# Redesigning a minibinder against very short patch repair endonuclease

The target was very short patch repair endonuclease, a bacterial enzyme that nicks DNA at T:G mismatches.

Target sequence: MDVHTKEQRSFNMSRIRDKNTRPEMLVRSLTHHMGYRYRLHQKNLPGKPDLVFKRHKKVIFVHGCFWHMHNCRYGKVTPKTNRKFWQTKREGNVTRDKANIRKLRRLGWKVLTVWECQTRNEEKLTKKLDKFLSS

Starting binder, 91 residues: EEEYEEELSKYSKLIVREFLEGNSEEFEKFADLFLEVLAKNLPTEEEAFEYFAKYILKEAKKMKLTEEEFDDLMAFLMERFMERYEELEEE

Predicted complex (target, then binder):
Amino acid sequence: MDVHTKEQRSFNMSRIRDKNTRPEMLVRSLTHHMGYRYRLHQKNLPGKPDLVFKRHKKVIFVHGCFWHMHNCRYGKVTPKTNRKFWQTKREGNVTRDKANIRKLRRLGWKVLTVWECQTRNEEKLTKKLDKFLSS
Amino acid sequence: EEEYEEELSKYSKLIVREFLEGNSEEFEKFADLFLEVLAKNLPTEEEAFEYFAKYILKEAKKMKLTEEEFDDLMAFLMERFMERYEELEEE
């Protein structure tokens, strides 16, 4: 079935990721067009935020609604088959999300979470990003 | 077993295979075909999501995806699932 080395699979996954990161790329594009400069290489911050606005001491997470259990139709549903598996993984994500946000705030960062479903309305998303970054 | 379930099994296998091989175009093609079978044969979004999750998890386990690989796979397919069903609502 799988004949790939771990190195080949890592490379293969990078090719898939390069073509399938639309929500994060939209947020990057919108904030850039608003004139806000972000950094991607802040590996030492709790939770490895997707965008880091160092000058403003603000971070943005872009979360998938299903995996991070957003309070929307895509995040509220849990598959009935293998329910424990799905719920255990997703609740673990939520727990880590909360812990990482607390750590970031203790370090003086302001935190915004942008949900995948919110990226479907660019006008509303733009207003949300501007409000957060200009505040 | 319904004929569309055979199609779901077929396309879910192809999705996971092409995902692991890094073949973005084939991955996307089979993902769209899989979602098409769901939309044509299951009457509600909730039922479609149930079958979607069932078949993808089954194949991911068979192919022994790592936790990171499975998380990525589901995230990419969920984005396409959401896009498909939002398009249907707009029409």

The site on the target included a helical stretch around Met13 and Arg17, loops bearing Phe66, Trp67 and Pro79, and helices bearing Tyr74, Trp86 and Arg120. All structures and outcomes were computed, and no binding was measured.

Each candidate was built on the best design so far, called the reference, initially the starting binder. Below, replaced residues belong to the binder and their contact partners to the target.

## Candidate 1: F49L, M74F, E83F, E89I

Phe49 lay against Phe66, Val77 and Pro79, and Met74 against Phe66, Trp67 and Trp86. Glu83 touched Arg120, and Glu89 paired with Arg73. Were the binder to take on these replacements, the predicted result would be improved binding, so all were carried forward as the new reference.

Leu49 kept only Val77, Phe83 stayed on Arg120, and Ile89 had no steady partner, while binder Glu86 picked up Arg73. Phe74 retained its aromatic neighbours, which a rigid ring may suit better than methionine, though its contribution was not isolated.

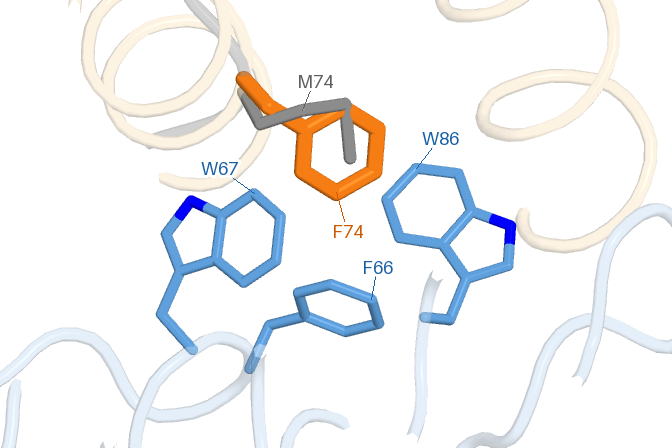
M74F beside target Phe66, Trp67 and Trp86, with the old side chain gray, the new one orange and target residues blue. Dashes in these pictures mark polar contacts in a single prediction; the text follows the consensus of the predictions, so the two can differ.

## Candidate 2: L49K, L57N, E68Y

Leu49 touched Val77, Leu57 rested on Asn82, Phe85 and Trp86, and Glu68 formed a salt bridge with Arg17. Binding was expected to fall far below the reference.

The model could not place this binder reliably. Polar side chains at two hydrophobic contacts were a plausible cause, as was the removal of an acid facing arginine.

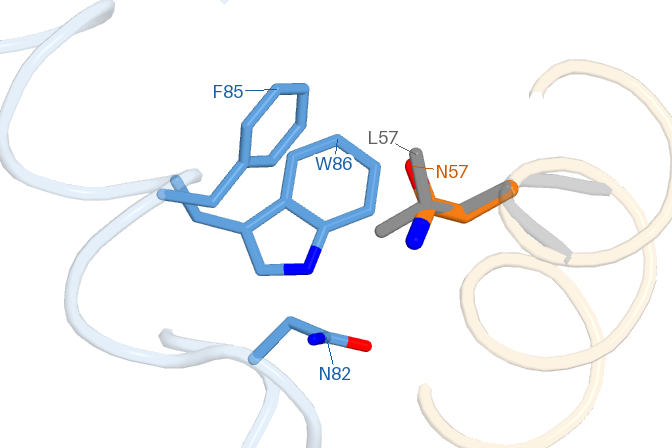
L57N laid onto the earlier pose, near target Asn82, Phe85 and Trp86.

## Candidate 3: E50D, F76I, M82Q, F83E

Glu50 hydrogen-bonded to the Lys80–Thr81 loop, and Phe76 covered Ile16, Arg17 and Asn20. Met82 touched Cys65, Tyr74, Glu116, Cys117 and Arg120, the last shared with Phe83. The set likely left complex formation about unchanged, and the reference stood.

Asp50 preserved the hydrogen bonds, but Ile76 lost Ile16, Gln82 kept only Tyr74, and Glu83 made no lasting contact. Either those losses mattered little or something offset them.

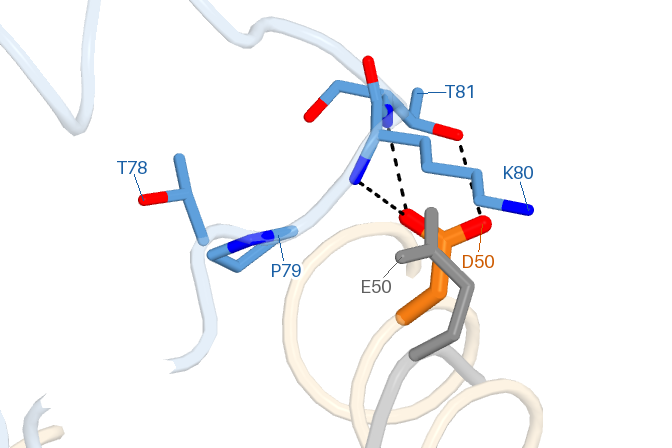
E50D beside target residues Thr78 to Thr81.

## Candidate 4: L20A, M63K, E69P, D71R

Leu20 made a backbone hydrogen bond to Asn12, and Met63 grazed Met1. Glu69 paired with Arg9, while Asp71 paired with Lys89 and bonded to Trp67. The prediction placed this candidate far below the reference.

Ala20 kept its bond and Lys63 stayed peripheral, but both salt bridges vanished. Arg71 probably suited the basic surface poorly, and Pro69 may have strained its helix.

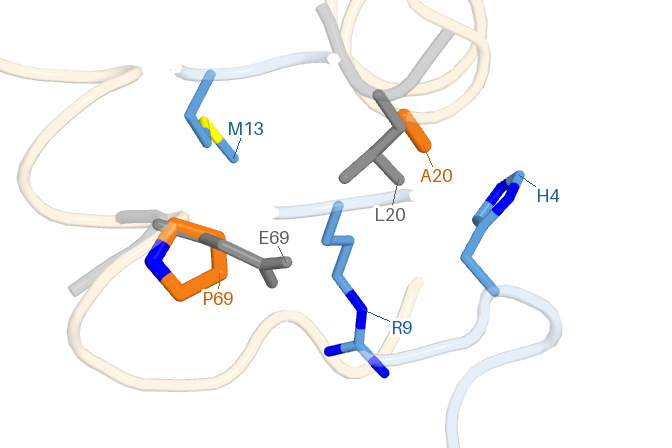
L20A and E69P near target His4, Arg9 and Met13.

## Candidate 5: E45Q, A53K, K61P

Glu45 engaged Arg73 and Tyr74, Ala53 sat against Pro79 and Trp86, and Lys61 brushed Asn82. With these replacements, the modelled result was a large loss of binding.

No dependable pose emerged. Lysine probably could not fit alanine's small nonpolar niche, although the neutralized acid and a proline within a helix were also suspects.

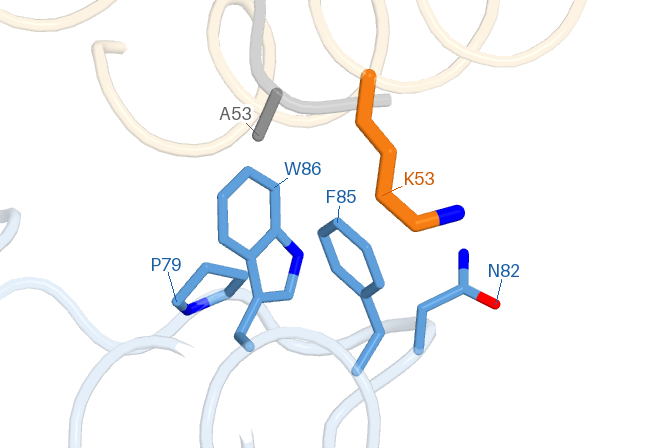
A53K near target Pro79, Asn82, Phe85 and Trp86.

## Candidate 6: L20F, N23Y, E45A, E50M

Leu20 bonded to Asn12, Asn23 skimmed Ile16, Glu45 paired with Arg73, and Glu50 held the Lys80–Thr81 loop. Binding was expected to decrease relative to the reference.

Phe20 moved to Arg9, and Tyr23 gained Arg15, Ile16 and Lys19. Ala45 and Met50 only leaned on Tyr74 and Lys80, respectively. The added packing apparently did not repay the lost polar bonds.

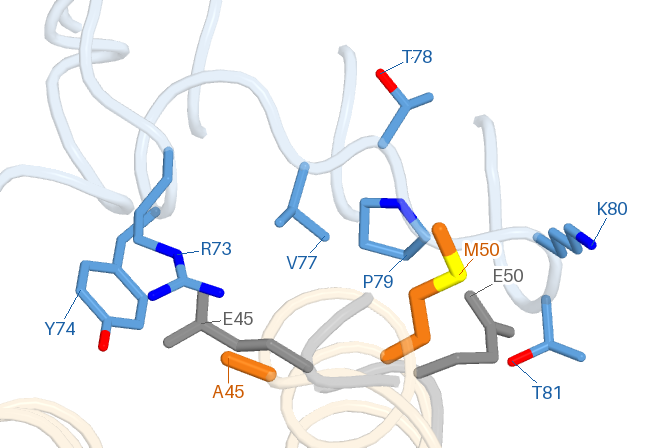
E50M and E45A near target Arg73, Tyr74 and Val77 to Thr81.

## Candidate 7: F27Y, E50Y, F83A, E86R

Phe27 touched Ile16, Glu50 bonded to Lys80 and Thr81, Phe83 lay on Arg120, and Glu86 bridged Arg73 and Arg120. These changes likely disfavored complex formation strongly.

Tyr27 added a hydrogen bond to Asn20, but Tyr50 merely touched Thr81 and Ala83 scarcely reached the target. Arg86 sat beside Arg73, presumably turning attraction into repulsion.

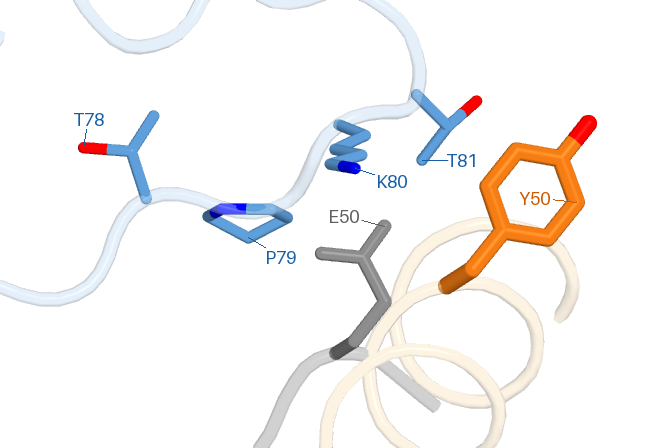
E50Y beside target residues Thr78 to Thr81.

## Candidate 8: A53V, D72E, F76W, R80N

Ala53 met Pro79 and Trp86, Asp72 paired with Arg17, and Phe76 covered Ile16, Arg17 and Asn20. Arg80 had no regular partner. The computed outcome was far below the reference.

Glu72 kept the salt bridge and Asn80 stayed unengaged, while Trp76 lost its contacts. Val53 additionally reached Thr81, and binder Leu57 left Phe85. Extra bulk at 53 or 76 may have disturbed the fit.

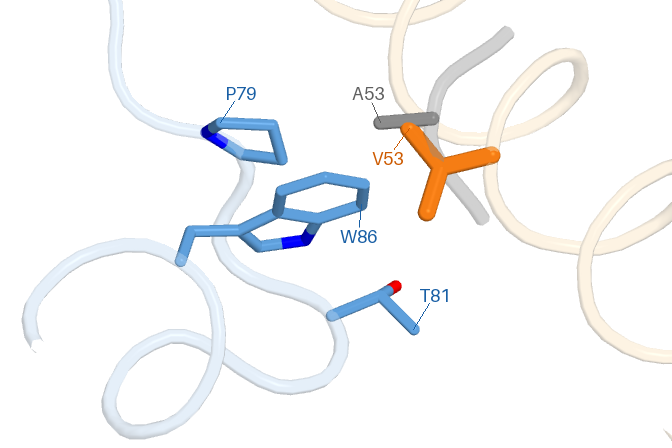
A53V against target Pro79, Thr81 and Trp86.

## Candidate 9: E28D, M63Q, E69Q, F76I

Glu28 and Met63 only grazed the target, Glu69 paired with Arg9, and Phe76 lay on Ile16, Arg17 and Asn20. Adopting this set was predicted to bring essentially no change in binding, so the reference remained.

Asp28 and Gln63 contributed little contact, and Ile76 kept phenylalanine's partners. Gln69 touched Met13 without the salt bridge, suggesting that the Arg9 pairing was dispensable.

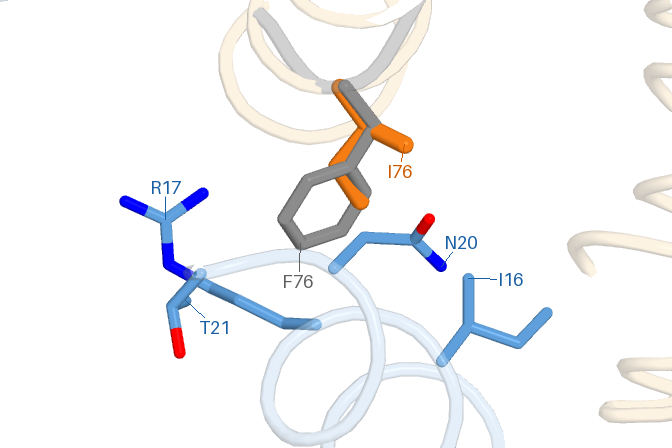
F76I beside target Ile16, Arg17, Asn20 and Thr21.

## Candidate 10: L20M, L49N, E50K, E67Q

Leu20 bonded to Asn12, Leu49 touched Val77, Glu50 held the Lys80–Thr81 loop, and Glu67 paired with Lys89. Binding was expected to drop sharply relative to the reference.

The binder's placement became uncertain. Lys50 would bring positive charge toward Lys80 and cannot accept hydrogen bonds as a carboxylate does. Asn49 and Gln67 may have compounded this by removing a hydrophobic contact and a salt bridge.

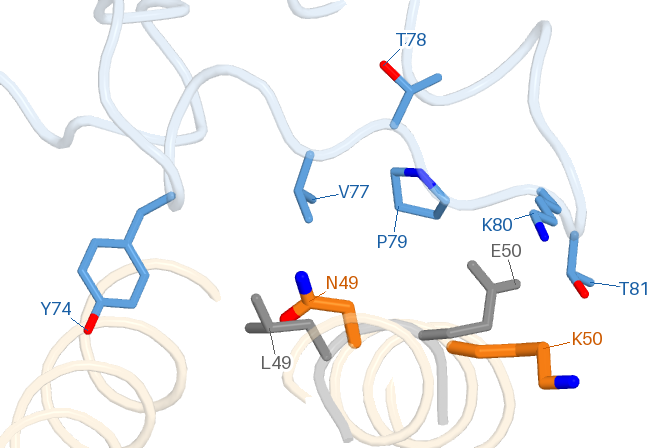
E50K and L49N laid onto the earlier pose, near target Tyr74 and Val77 to Thr81.

## Candidate 11: E21K, E50D, D71E, M82A

Glu21 touched His4, Glu50 bonded to Lys80 and Thr81, Asp71 engaged Trp67 and Lys89, and Met82 spanned Cys65, Tyr74, Glu116 and Cys117. The combination likely disfavored complex formation.

Asp50 and Glu71 kept their polar bonds, while Lys21 left His4 and Ala82 packed only on Tyr74. Because Gln82 had shed similar contacts without a net cost, the charge reversal at 21 was at least as plausible a cause.

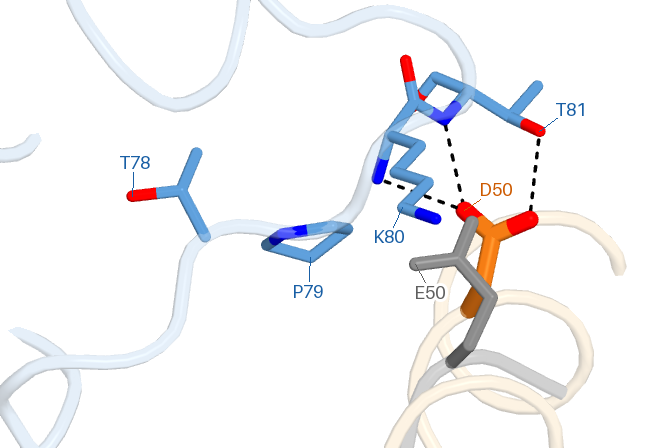
E50D with target Thr78, Pro79, Lys80 and Thr81.

## Candidate 12: R17K, A75T, E79R

Binder Arg17 had no steady partner, and Ala75 brushed Trp67. Glu79 contacted Arg22 and Pro23, close to the like-charged Glu116. The prediction put this candidate about level with the reference, which was retained.

Lys17 stayed unengaged, Thr75 bonded to Trp67, and Arg79 formed salt bridges with Glu24 and Glu116. The loss of binder Asp71's backbone bond to Trp67 may have offset these gains.

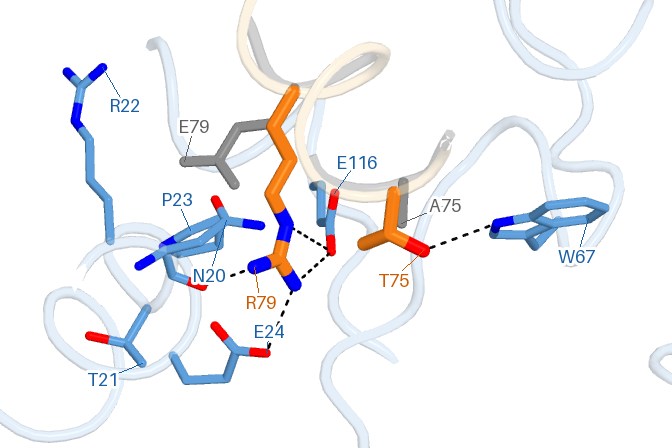
E79R and A75T near target Asn20 to Glu24, Trp67 and Glu116.

## Candidate 13: G22D, F70Y, E86V

Gly22 lay close to Asn12, Arg15 and Ile16. Phe70 nestled against Trp67, Phe85 and Trp86, and Glu86 bridged Arg73 and Arg120. These replacements were predicted to cause a large loss of binding.

No credible pose was found. Asp22 may have crowded a tight loop, Tyr70 may have buried a hydroxyl among aromatic rings, and Val86 could not form salt bridges.

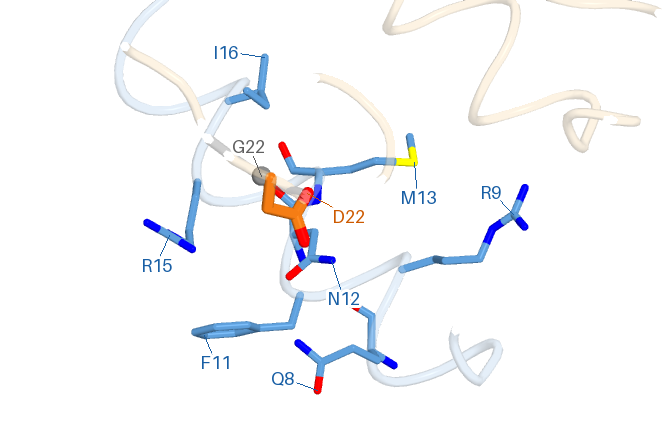
G22D laid onto the earlier pose, near target Asn12, Arg15 and Ile16.

## Candidate 14: E1M, E50D, F76I

Glu1 had no steady partner, Glu50 bonded to Lys80 and Thr81, and Phe76 covered Ile16, Arg17 and Asn20. Binding was expected to increase, and this candidate became the reference, carrying all its replacements forward.

Binder Met1 stayed unengaged, Asp50 kept the hydrogen bonds, and Ile76 kept the same partners. The contacts did not explain the gain. E50D and F76I had also appeared together in neutral candidate 3, so their effect may have depended on the accompanying replacements.

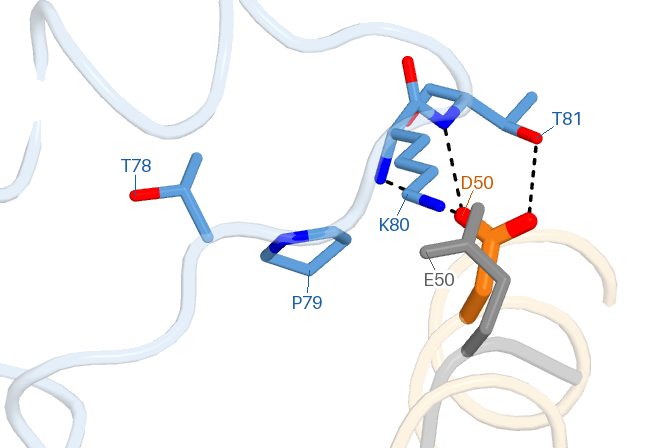
E50D next to the target's Thr78–Thr81 segment.

## Candidate 15: D72L, I76V, E79M, E86D

Asp72 paired with Arg17, Ile76 touched Ile16, Arg17 and Asn20, Glu79 contacted Arg22 and Pro23, and Glu86 paired with Arg73. The set likely left complex formation about unaffected and was not kept.

Val76 retained only Asn20, but Leu72 covered Met13 and Arg17, and Met79 lay on Asn20, Pro23 and Glu116. Asp86 preserved its salt bridge. New packing may have balanced the lost contacts.

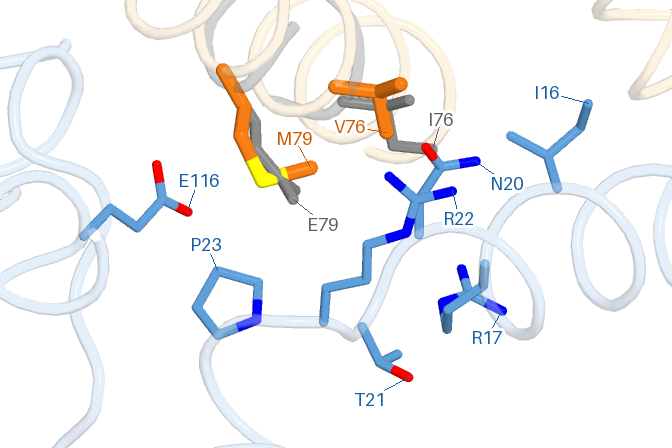
E79M and I76V near target Ile16, Arg17, Asn20 to Pro23 and Glu116.

## Candidate 16: E21N, F74L, A75H, I76L

Glu21 bonded to His4, Phe74 sat against Phe66, Trp67 and Trp86, Ala75 skimmed Trp67 and Glu116, and Ile76 touched Ile16, Arg17 and Asn20. The model placed this variant far below the reference.

Asn21 kept its bond, Leu76 lost Arg17, His75 grazed Gly64, and binder Asp71 lost its bond to Trp67. Leu74 kept its neighbours but may have filled the space less well than phenylalanine. Histidine's bulk was another possible cause.

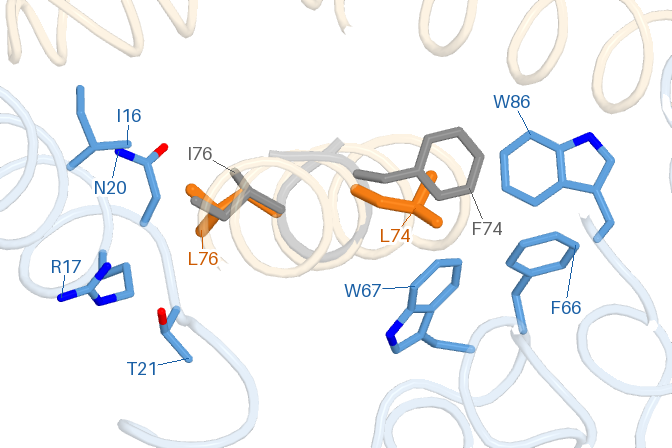
F74L and I76L near target Ile16, Arg17, Asn20, Phe66, Trp67 and Trp86.

## Candidate 17: E18Q, L57Q, M63Y, M78W

Glu18 and Met63 made only glancing contacts. Leu57 rested on Asn82, Phe85 and Trp86, and Met78 on Phe66 and Tyr74. The predicted result of these replacements was much weaker binding.

Gln18 changed little, Tyr63 reached Met1, and Trp78 shifted toward Val77. Gln57 kept only Trp86, suggesting, as Asn57 had, that an amide suited this aromatic patch poorly.

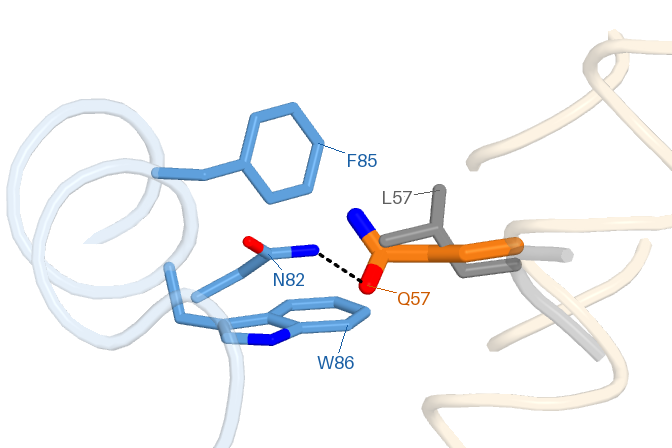
L57Q beside target Asn82, Phe85 and Trp86.

## Candidate 18: K54A, M78L, E79R

Lys54 touched Thr81, Met78 lay on Phe66 and Tyr74, and Glu79 contacted Arg22 and Pro23 near Glu116. Binding was expected to decrease relative to the reference.

Ala54 still touched Thr81, and Arg79 paired with Glu116, but Leu78 lost Tyr74. Since E79R had appeared in a neutral candidate, the shorter reach at 78 seemed a likelier cause, though it was not isolated.

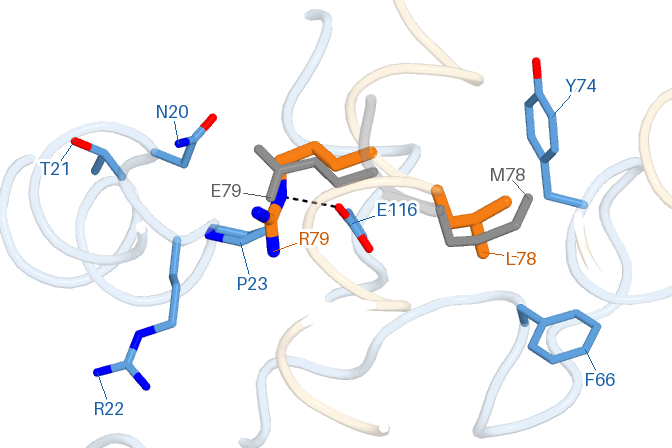
E79R and M78L near target Asn20 to Pro23, Phe66, Tyr74 and Glu116.

## The final design

Candidate 14 was the best overall, with a confidently modelled interface and better predicted binding than the start. It carried E1M, F49L, E50D, M74F, F76I, E83F and E89I.

Final sequence: MEEYEEELSKYSKLIVREFLEGNSEEFEKFADLFLEVLAKNLPTEEEALDYFAKYILKEAKKMKLTEEEFDDLFAILMERFMFRYEELIEE

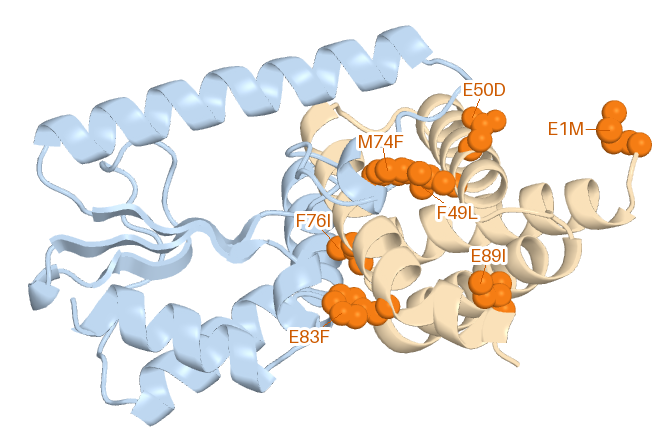
The final complex, with the target pale blue, the binder pale orange and side chains that differ from the start as orange spheres.

## What the target wanted

Replacements always came in groups, so preferences at single positions remained inferences. The predictions favored a hydrophobic centre of binder Leu57, Phe70, Phe74 and Met78 against target Phe66, Trp67, Tyr74, Phe85 and Trp86. Beside it, they favored a small alanine at binder position 53, a nonpolar residue at 49, and isoleucine or phenylalanine at 76.

Around that centre, they favored binder acids: position 50 for the target's Lys80–Thr81 loop, 45 and 86 for Arg73, and 67 and 71 for Lys89. Binder positions 69, 72 and 79 appeared more forgiving. The changes to avoid, according to the predictions, were polar side chains in the hydrophobic centre, added bulk at 22 or 53, tryptophan at 76, prolines within helices, and positive charges facing the target's arginines and lysines.